The surface covered by the binder on this BrnT family toxin from Caulobacterales ran across several strands and onto neighbouring loops and helices, mixing aromatic and aliphatic side chains with charges of both signs. The binder was a nanobody of 123 residues, and both chains are numbered sequentially, with no antibody scheme. All structures and binding effects were computed, and none was measured.

Target sequence: MKVGFDPGKDASNRAKHGLSLADADLGDWKAAFIALDDRRDYGEFRWYAYLPIDGRVHVAIYTERGDVTWMISLRRANAREVRKYDELRRR

Starting nanobody: QVQLQESGGGLVQAGSSLRLACAATGSIASFRANGWYRQAPGKQRGMVAIITSNGRTRYADSVKGRFTISRDNAKNTVYLQMNSLKPEDTATYYCHAQIYDIDDEDIDFDSYWGQGTQVTVSS

Structure prediction before any mutation:
């Protein structure tokens, strides 16, 4: 998978969440659950994913630009989100 | 519980049109987003078209200008108008619906799929 991001957003994400946006490339996207973010018109479609990385569920926010997954935010999932991921996986 | 049922698939010649329909059955549900996805043998399921509750749409590059997604909110039905069909469009087409509540610190969503309808396009 091709992962891209704004270096300023990466620095902010590291400061806020302790993670690089590049870490999304390590994710198990085949096991991800993906939802469209329709909260506002961003000029492009934004996506949320429950994304397993190294056995732990994360929340990724991204857009698609051509064949590049353009990362906006990456954080560890909270306990409720982990439970929701497990529910979705068992369906 | 939301249940989705597709209809309108079939075998057609290249250049033909088909209209797929996806009706929600069961409980009344407010869809935040609806979509059509397709899966050909040996391939992963891929997005074809998405429509949001506020009417924004997105299409896969391979179908832009040929396919149109629409909603009839009164009937809880989503349509995919497929024009100028090509053999490459042959796949099982799946209806998809999302209901979700998302904010920056917490996301929660449910995703529902139909059983699929076969579309086969012969040359």
């Amino acid at each position: 998978m091709k992962v891209g991001f704004d270096p300023g957003k990466d620095a902010s994400n590291r400061a806020k969440h302790g993670l690089s946006l590049a870490d999304a490339d390590l994710g198990d996207w085949k096991a991800a659950f993906i939802a469209l973010d329709d909260r506002r018109d961003y000029g492009e479609f934004r996506w949320y994913a429950y994304l397993p990385i190294d056995g732990r569920v994360h929340v990724a926010i991204y857009t698609e630009r051509g064949d590049v997954t353009w990362m906006i935010s990456l954080r560890r999932a909270n306990a409720r989100e982990v439970r929701k991921y497990d529910e979705l996986r068992r369906r | 519980q939301v249940q989705l049922q597709e209809s309108g698939g079939g075998l057609v010649q290249a250049g033909s049109s088909l209209r797929l329909a996806c009706a929600a059955t069961g409980s009344i549900a407010s869809f935040r987003a609806n979509g059509w996805y397709r899966q050909a043998p040996g391939k992963q399921r891929g997005m074809v078209a998405i429509i949001t509750s506020n009417g924004r749409t997105r299409y896969a590059d391979s179908v832009k200008g040929r396919f149109t997604i629409s909603r009839d909110n009164a009937k809880n039905t989503v349509y995919l108008q497929m024009n100028s069909l090509k053999p490459e469009d042959t796949a099982t087409y799946y209806c998809h619906a999302q209901i979700y509540d998302i904010d920056d610190e917490d996301i929660d969503f449910d995703s529902y799929w139909g059983q699929g309808t076969q579309v086969t396009v012969s040359s």

Round 1 tried Thr52Tyr + Arg58Gln in CDR2, and with these in place predicted binding fell. The pair added an aromatic ring and removed a positive charge, but neither design could be placed reliably on the target, so no contact explained the drop. The starting sequence was retained.

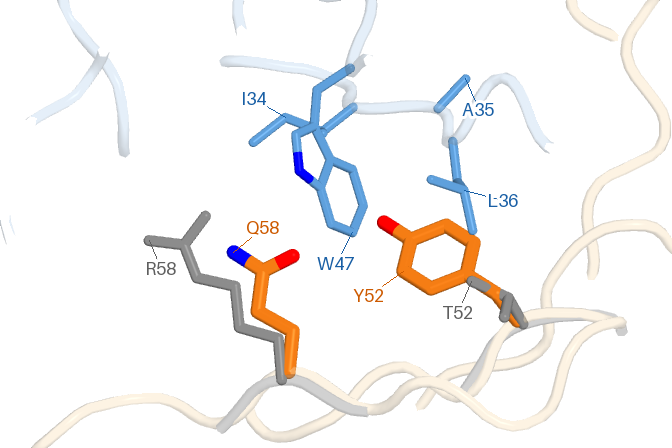
Thr52Tyr + Arg58Gln near target Ile34, Ala35, Leu36 and Trp47, with the old binder laid onto the new pose, old side chains gray, new ones orange and target residues blue. The close-ups each come from a single predicted structure, whose polar contacts are dashed; a bond that most other predictions lack is treated as absent in the text.

In round 2, the binder carrying Ile102Gly + Ile107Val in CDR3 showed a gain in predicted affinity over the start. A defined pose emerged. Gly102 hydrogen bonded through the backbone to target Arg39, while Val107 nestled against target Tyr48, Tyr50 and Val59, with backbone hydrogen bonds to Tyr50, Arg80 and Glu81. Smaller side chains may have let the loop settle. Both were carried forward, with neither separately credited.

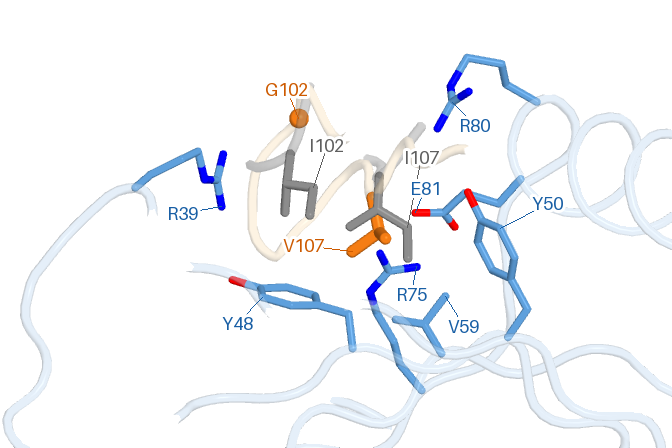
Ile102Gly + Ile107Val with target Arg39, Tyr48, Tyr50, Val59, Arg80 and Glu81.

With Asp106Ser in CDR3, in round 3, binding was expected to decrease relative to the best design so far. The aspartate had hydrogen bonded to target Asn78 and formed a salt bridge with Arg80, despite lying near Glu81. The variant's pose was uncertain, suggesting that the charge helped hold this version of the loop. Asp106 stayed.

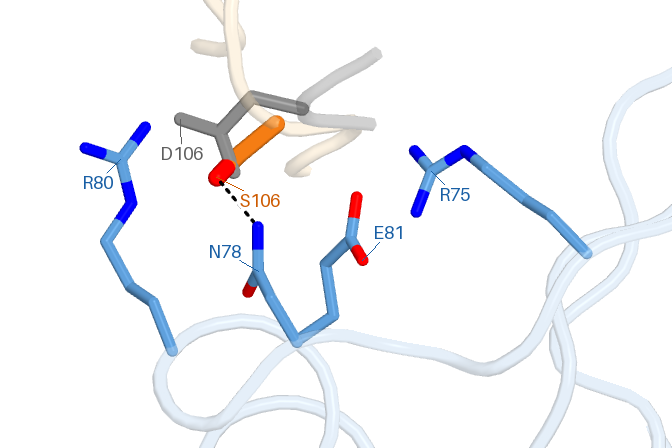
Asp106Ser with target Arg75, Asn78, Arg80 and Glu81.

Round 4's variant, Asn54Asp + Gly102Asn, was modelled as a severely compromised binder and dropped. Asn54 in CDR2 had only grazed target Asp38, and Gly102 had made the backbone bond to target Arg39. No reliable pose remained. Repulsion from Asp38 was plausible, but the two mutations could not be disentangled.

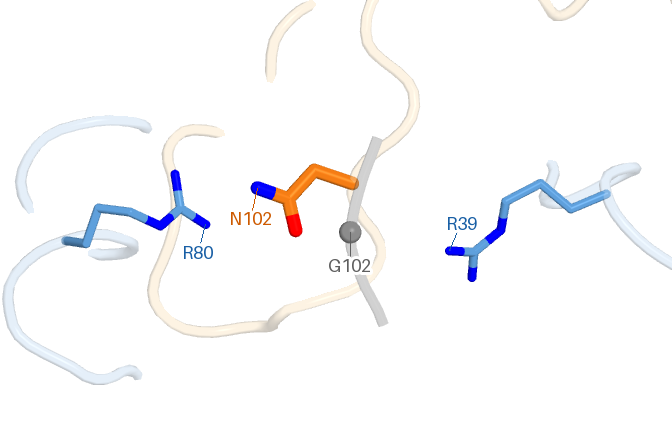
Gly102Asn laid onto the earlier pose, with target Arg39 and Arg80.

With Asp104Thr + Phe109Tyr in place in round 5, predicted binding fell sharply. Within CDR3, Asp104 had formed a salt bridge with target Arg46 and a hydrogen bond with Tyr48, while Phe109 lay among target Phe33, Ile34, Ala35, Tyr48, Tyr50 and Leu88. Either the lost charge or the added hydroxyl might have unsettled the pose. Neither was kept.

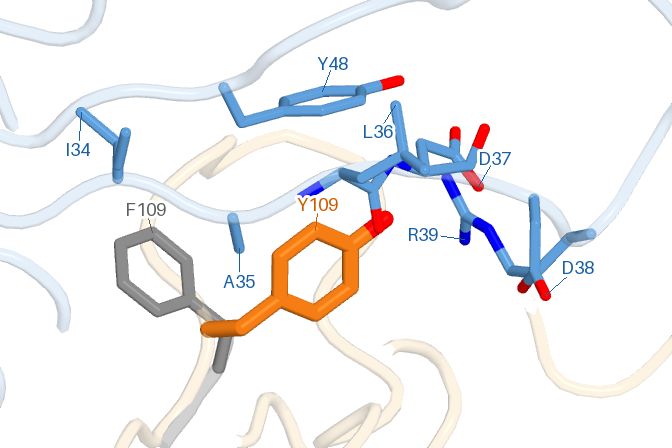
Phe109Tyr from the double mutant, laid onto the earlier pose, with target Ile34, Ala35, Leu36 and Tyr48.

In round 6, the binder carrying Phe109Tyr alone showed a large loss of predicted affinity, again without a dependable pose. The hydroxyl was therefore enough, probably because this largely nonpolar patch offered it no room or partner. The mutation was rejected, and the effect of Asp104Thr remained unknown.

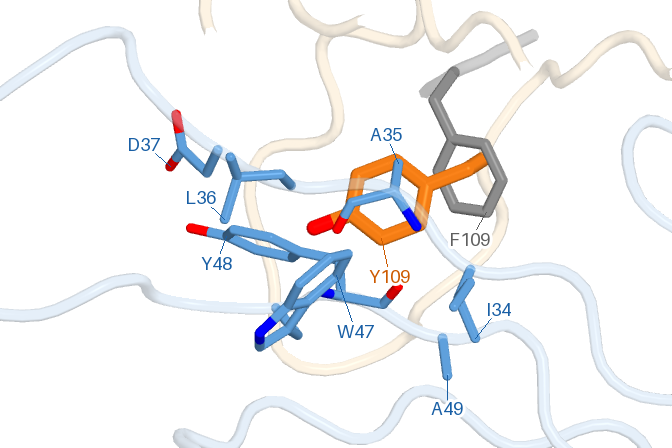
Phe109Tyr laid onto the earlier pose, with target Ile34, Ala35, Tyr48 and Ala49.

Once Ser111Lys was introduced into CDR3 in round 7, binding was expected to decrease steeply. The serine had made only glancing contact with target Ile34, Leu88 and Arg91, yet the variant could not be placed with confidence. A long, positive side chain may have been crowded or repelled beside Arg91. Ser111 stayed.

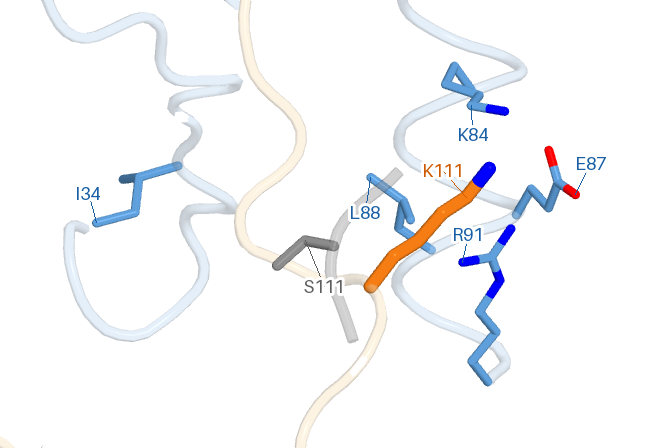
Ser111Lys laid onto the earlier pose, with target Ile34, Lys84, Leu88 and Arg91.

Round 8's variant, Asp104Glu, behaved as an improved binder in the prediction and became the best design so far. Glutamate kept the salt bridge to target Arg46, the contacts with Tyr48 and Ile61, and the backbone bond to Arg75. It gave up the hydrogen bond to Tyr48 but no longer sat close to target Asp37, so the extra methylene probably relieved repulsion.

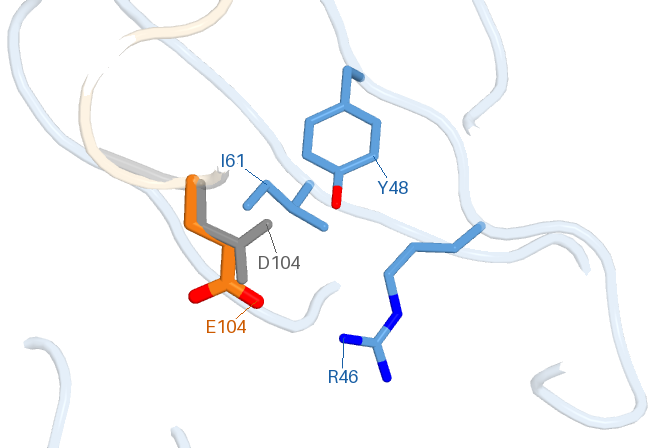
Asp104Glu with target Arg46, Tyr48 and Ile61.

With Asp106Ile + Asp110Gly in place in round 9, computed binding fell heavily, and the pair was discarded. These CDR3 aspartates had formed salt bridges, Asp106 with target Arg80 and Asp110 with target Lys84 and Arg91. Removing both likely left that basic helix poorly complemented, and the pose became uncertain.

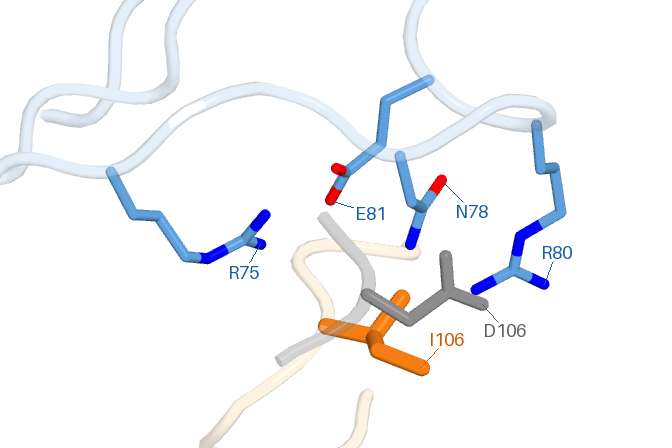
Asp106Ile with target Arg75, Asn78, Arg80 and Glu81.

In round 10, the binder carrying Arg56Ile + Asp103Trp + Asp110Glu showed a major loss of predicted affinity and was set aside. Arg56 in CDR2 had paired with target Asp41, Asp103 in CDR3 had no consistent partner, and Asp110 had paired with target Lys84 and Arg91. The lost charge, added bulk or lengthened acid could each have cost the pose.

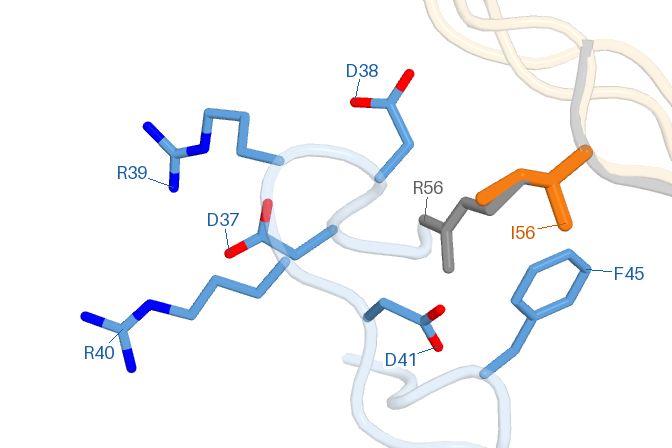
Arg56Ile laid onto the earlier pose, with target Asp38, Asp41 and Phe45.

With Tyr100Leu + Asp106Ser + Phe109Ile, all in CDR3, binding was expected to increase in round 11, and all three were carried forward. Leu100 kept the tyrosine's contacts with target Asp37 and Arg39 and traded Leu36 for Ala35 and Tyr48. Ile109 rested on target Ala35, Tyr48, Ala49 and Tyr50, adding a backbone bond to Tyr50. Ser106 retained the hydrogen bond to target Asn78 without the salt bridge.

Elsewhere, binder Arg58 gained a salt bridge to target Glu64, while binder Glu104 and Asp108 lost theirs to Arg46 and Arg80. Since Asp106Ser alone had been unfavorable, the aliphatic pair may have reseated the loop enough to make that charge dispensable.

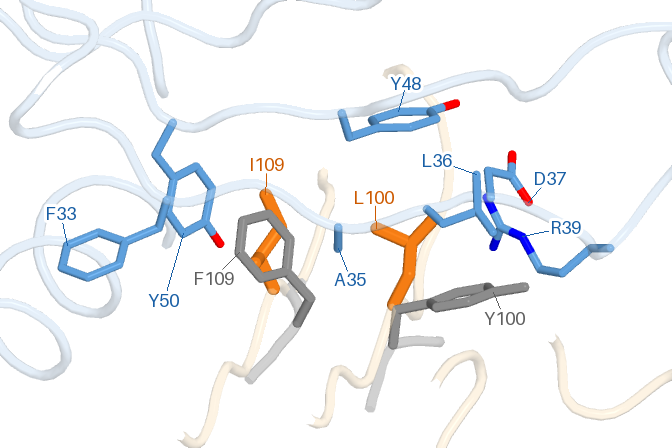
Tyr100Leu and Phe109Ile with target Ala35, Asp37, Arg39, Tyr48 and Tyr50.

Round 12's variant, Gly102Phe, was modelled as roughly equivalent to the best design so far and was not adopted. The ring lay against target Arg39 and Tyr48, replacing the backbone bond to Arg39. Binder Asp103 gained a salt bridge to target Arg80, but binder Glu104 and Glu105 lost their backbone bonds to Arg75. Gains and losses apparently cancelled.

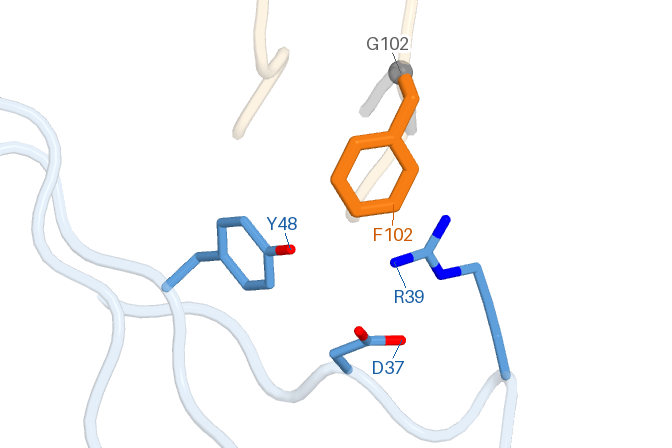
Gly102Phe with target Asp37, Arg39 and Tyr48.

With Ser53Asp in place in round 13, predicted binding stayed about level. This CDR2 position exchanged a backbone bond to target Asp38 for a like charge beside it, and binder Arg32 lost its salt bridge to Asp38. The contacts did not explain why this cost so little. Ser53 was retained.

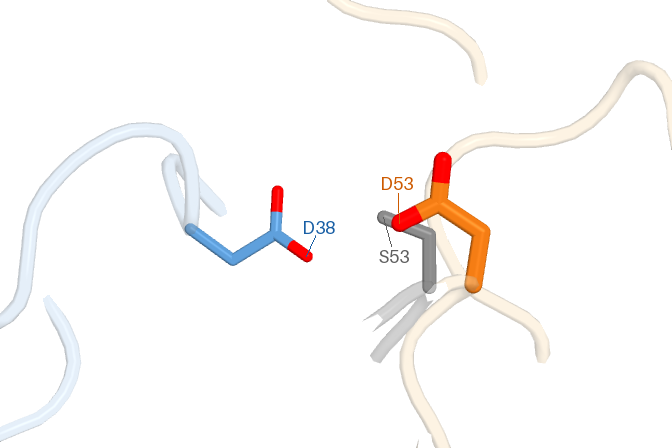
Ser53Asp with target Asp38.

In round 14, the binder carrying Asp101Pro showed a large loss of predicted affinity and was rejected. Asp101 had merely brushed target Arg39, yet the variant had no trustworthy pose. Proline restricts the backbone and lacks an amide hydrogen, so it may have distorted CDR3.

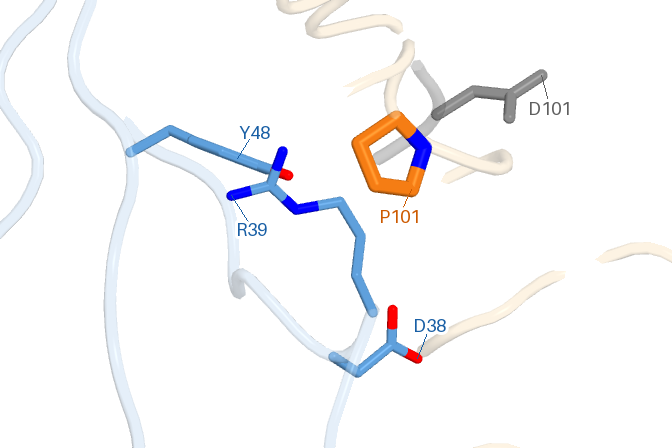
Asp101Pro with target Asp38, Arg39 and Tyr48.

Once Asn54Arg was made in round 15, binding was expected to increase, giving a new best design so far. Where asparagine had scarcely reached target Asp38, arginine lay against Asp38 and Arg40 and hydrogen bonded to the backbone of Asp38 and Arg39. Binder Arg56 gained a salt bridge to Asp38 as binder Arg32 lost one. A long hydrogen-bond donor seemed to suit this loop.

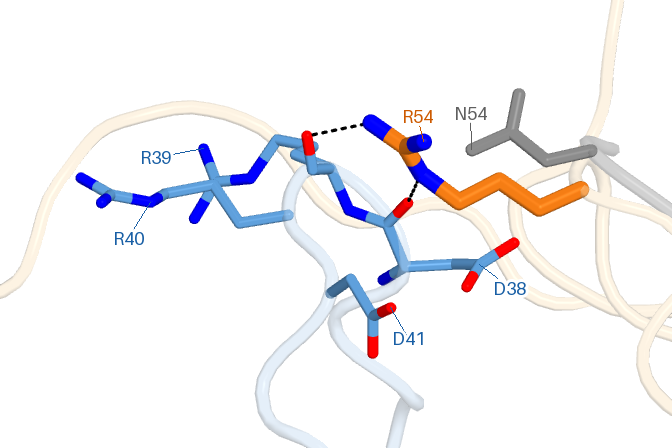
Asn54Arg with target Asp38, Arg39, Arg40 and Asp41.

Round 16's variant, Leu100Asp, was predicted to be a badly compromised binder, so Leu100 stayed. Leucine had covered target Ala35, Asp37 and Tyr48. Aspartate probably gave up that nonpolar contact while bringing a like charge near Asp37, and no convincing pose was found.

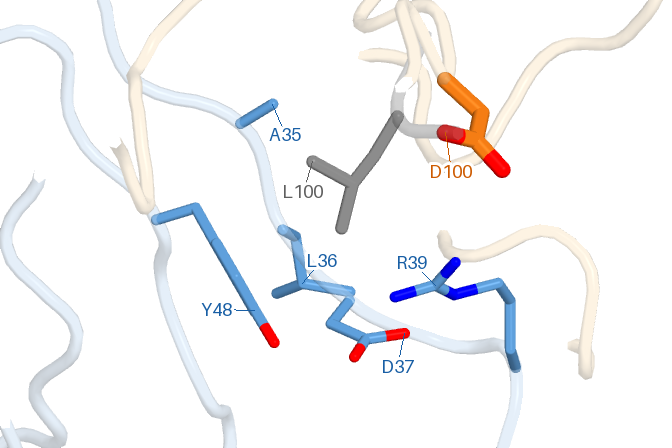
Leu100Asp laid onto the earlier pose, with target Ala35, Asp37 and Tyr48.

With Arg32Thr in place in round 17, predicted binding rose, and the mutation was kept. This CDR1 arginine had pressed against the like-charged target Arg39, whereas threonine made no lasting contact. Binder Leu100 regained contact with Arg39, although binder Ser53 lost its bonds to target Asp38. Relief of repulsion was the likely benefit.

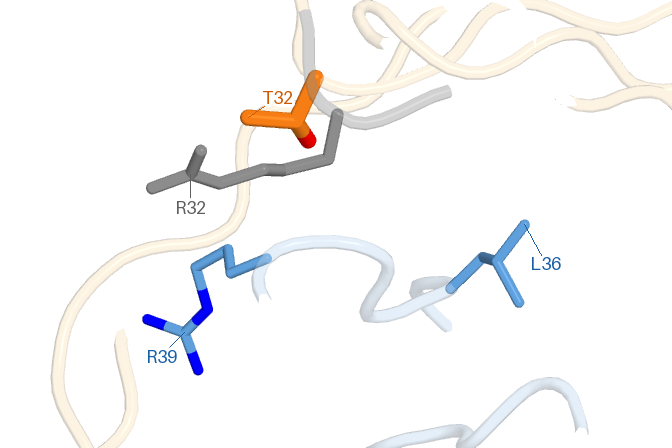
Arg32Thr with target Leu36 and Arg39.

In round 18, the binder carrying Gly102Phe showed essentially no change in predicted affinity from the best design so far. The ring again met target Arg39 and Tyr48, while binder Leu100 lost contact with Arg39 and binder Glu104 with target Ile61 and Arg75. It looked like another even trade, and Gly102 remained.

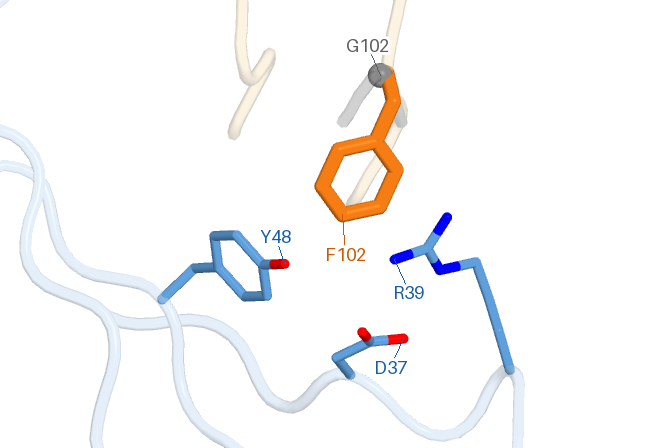
Gly102Phe in the later background, with target Asp37, Arg39 and Tyr48.

With Thr52Ser + Arg58Lys in CDR2, in round 19, binding was expected to increase, and both were kept. Ser52 preserved the hydrogen bond to target Asp38 but left Leu36, which binder Ala33 now touched. Lys58, like arginine, lay on target Phe45 and paired with Glu64. Smaller side chains may have allowed closer seating, though such similar contacts explained little.

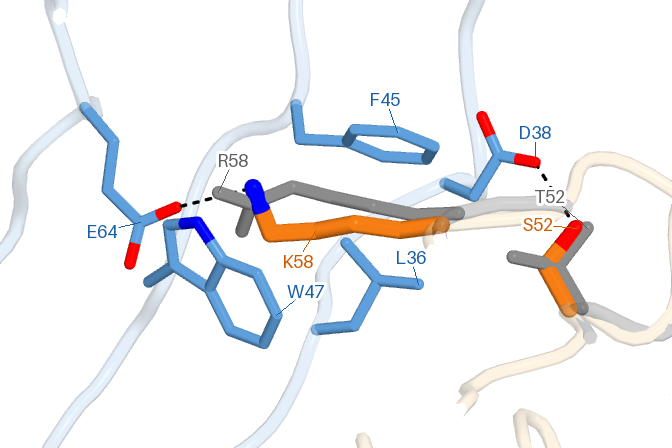
Thr52Ser + Arg58Lys with target Leu36, Asp38, Phe45, Trp47 and Glu64.

That variant was the best design overall, with a confidently modelled interface and far better predicted binding than the start.

Final nanobody: QVQLQESGGGLVQAGSSLRLACAATGSIASFTANGWYRQAPGKQRGMVAIISSRGRTKYADSVKGRFTISRDNAKNTVYLQMNSLKPEDTATYYCHAQILDGDEESVDIDSYWGQGTQVTVSS

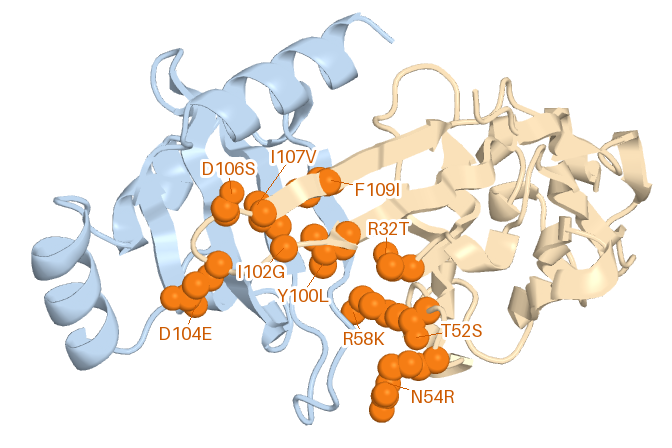
The final complex, with the target pale blue, the binder pale orange and side chains that differ from the start as orange spheres.

The predictions favored an aliphatic CDR3 core, with Leu100, Val107 and Ile109 spread over target Ala35, Tyr48, Tyr50 and Val59. Backbone bonds to target Arg39, Tyr50 and Arg75 held the loop around it. Glutamate was preferred to aspartate at binder 104, Ser106 supplied a small polar partner for target Asn78, and Asp108 and Asp110 faced target Arg80, Lys84 and Arg91. In CDR2, the favored design set Ser52 and Arg54 against target Asp38, with positive side chains at 56 and 58 reaching target Asp41 and Glu64. Several of these residues arrived together or were never varied alone, so their individual worth remained uncertain.

The predictions argued against aspartate at binder 100, proline at 101, tyrosine at 109, lysine at 111, arginine at 32 when it crowded target Arg39, and removing the acids at 106 and 110 together. Phenylalanine at 102 and aspartate at 53 were tolerated but brought no computed gain.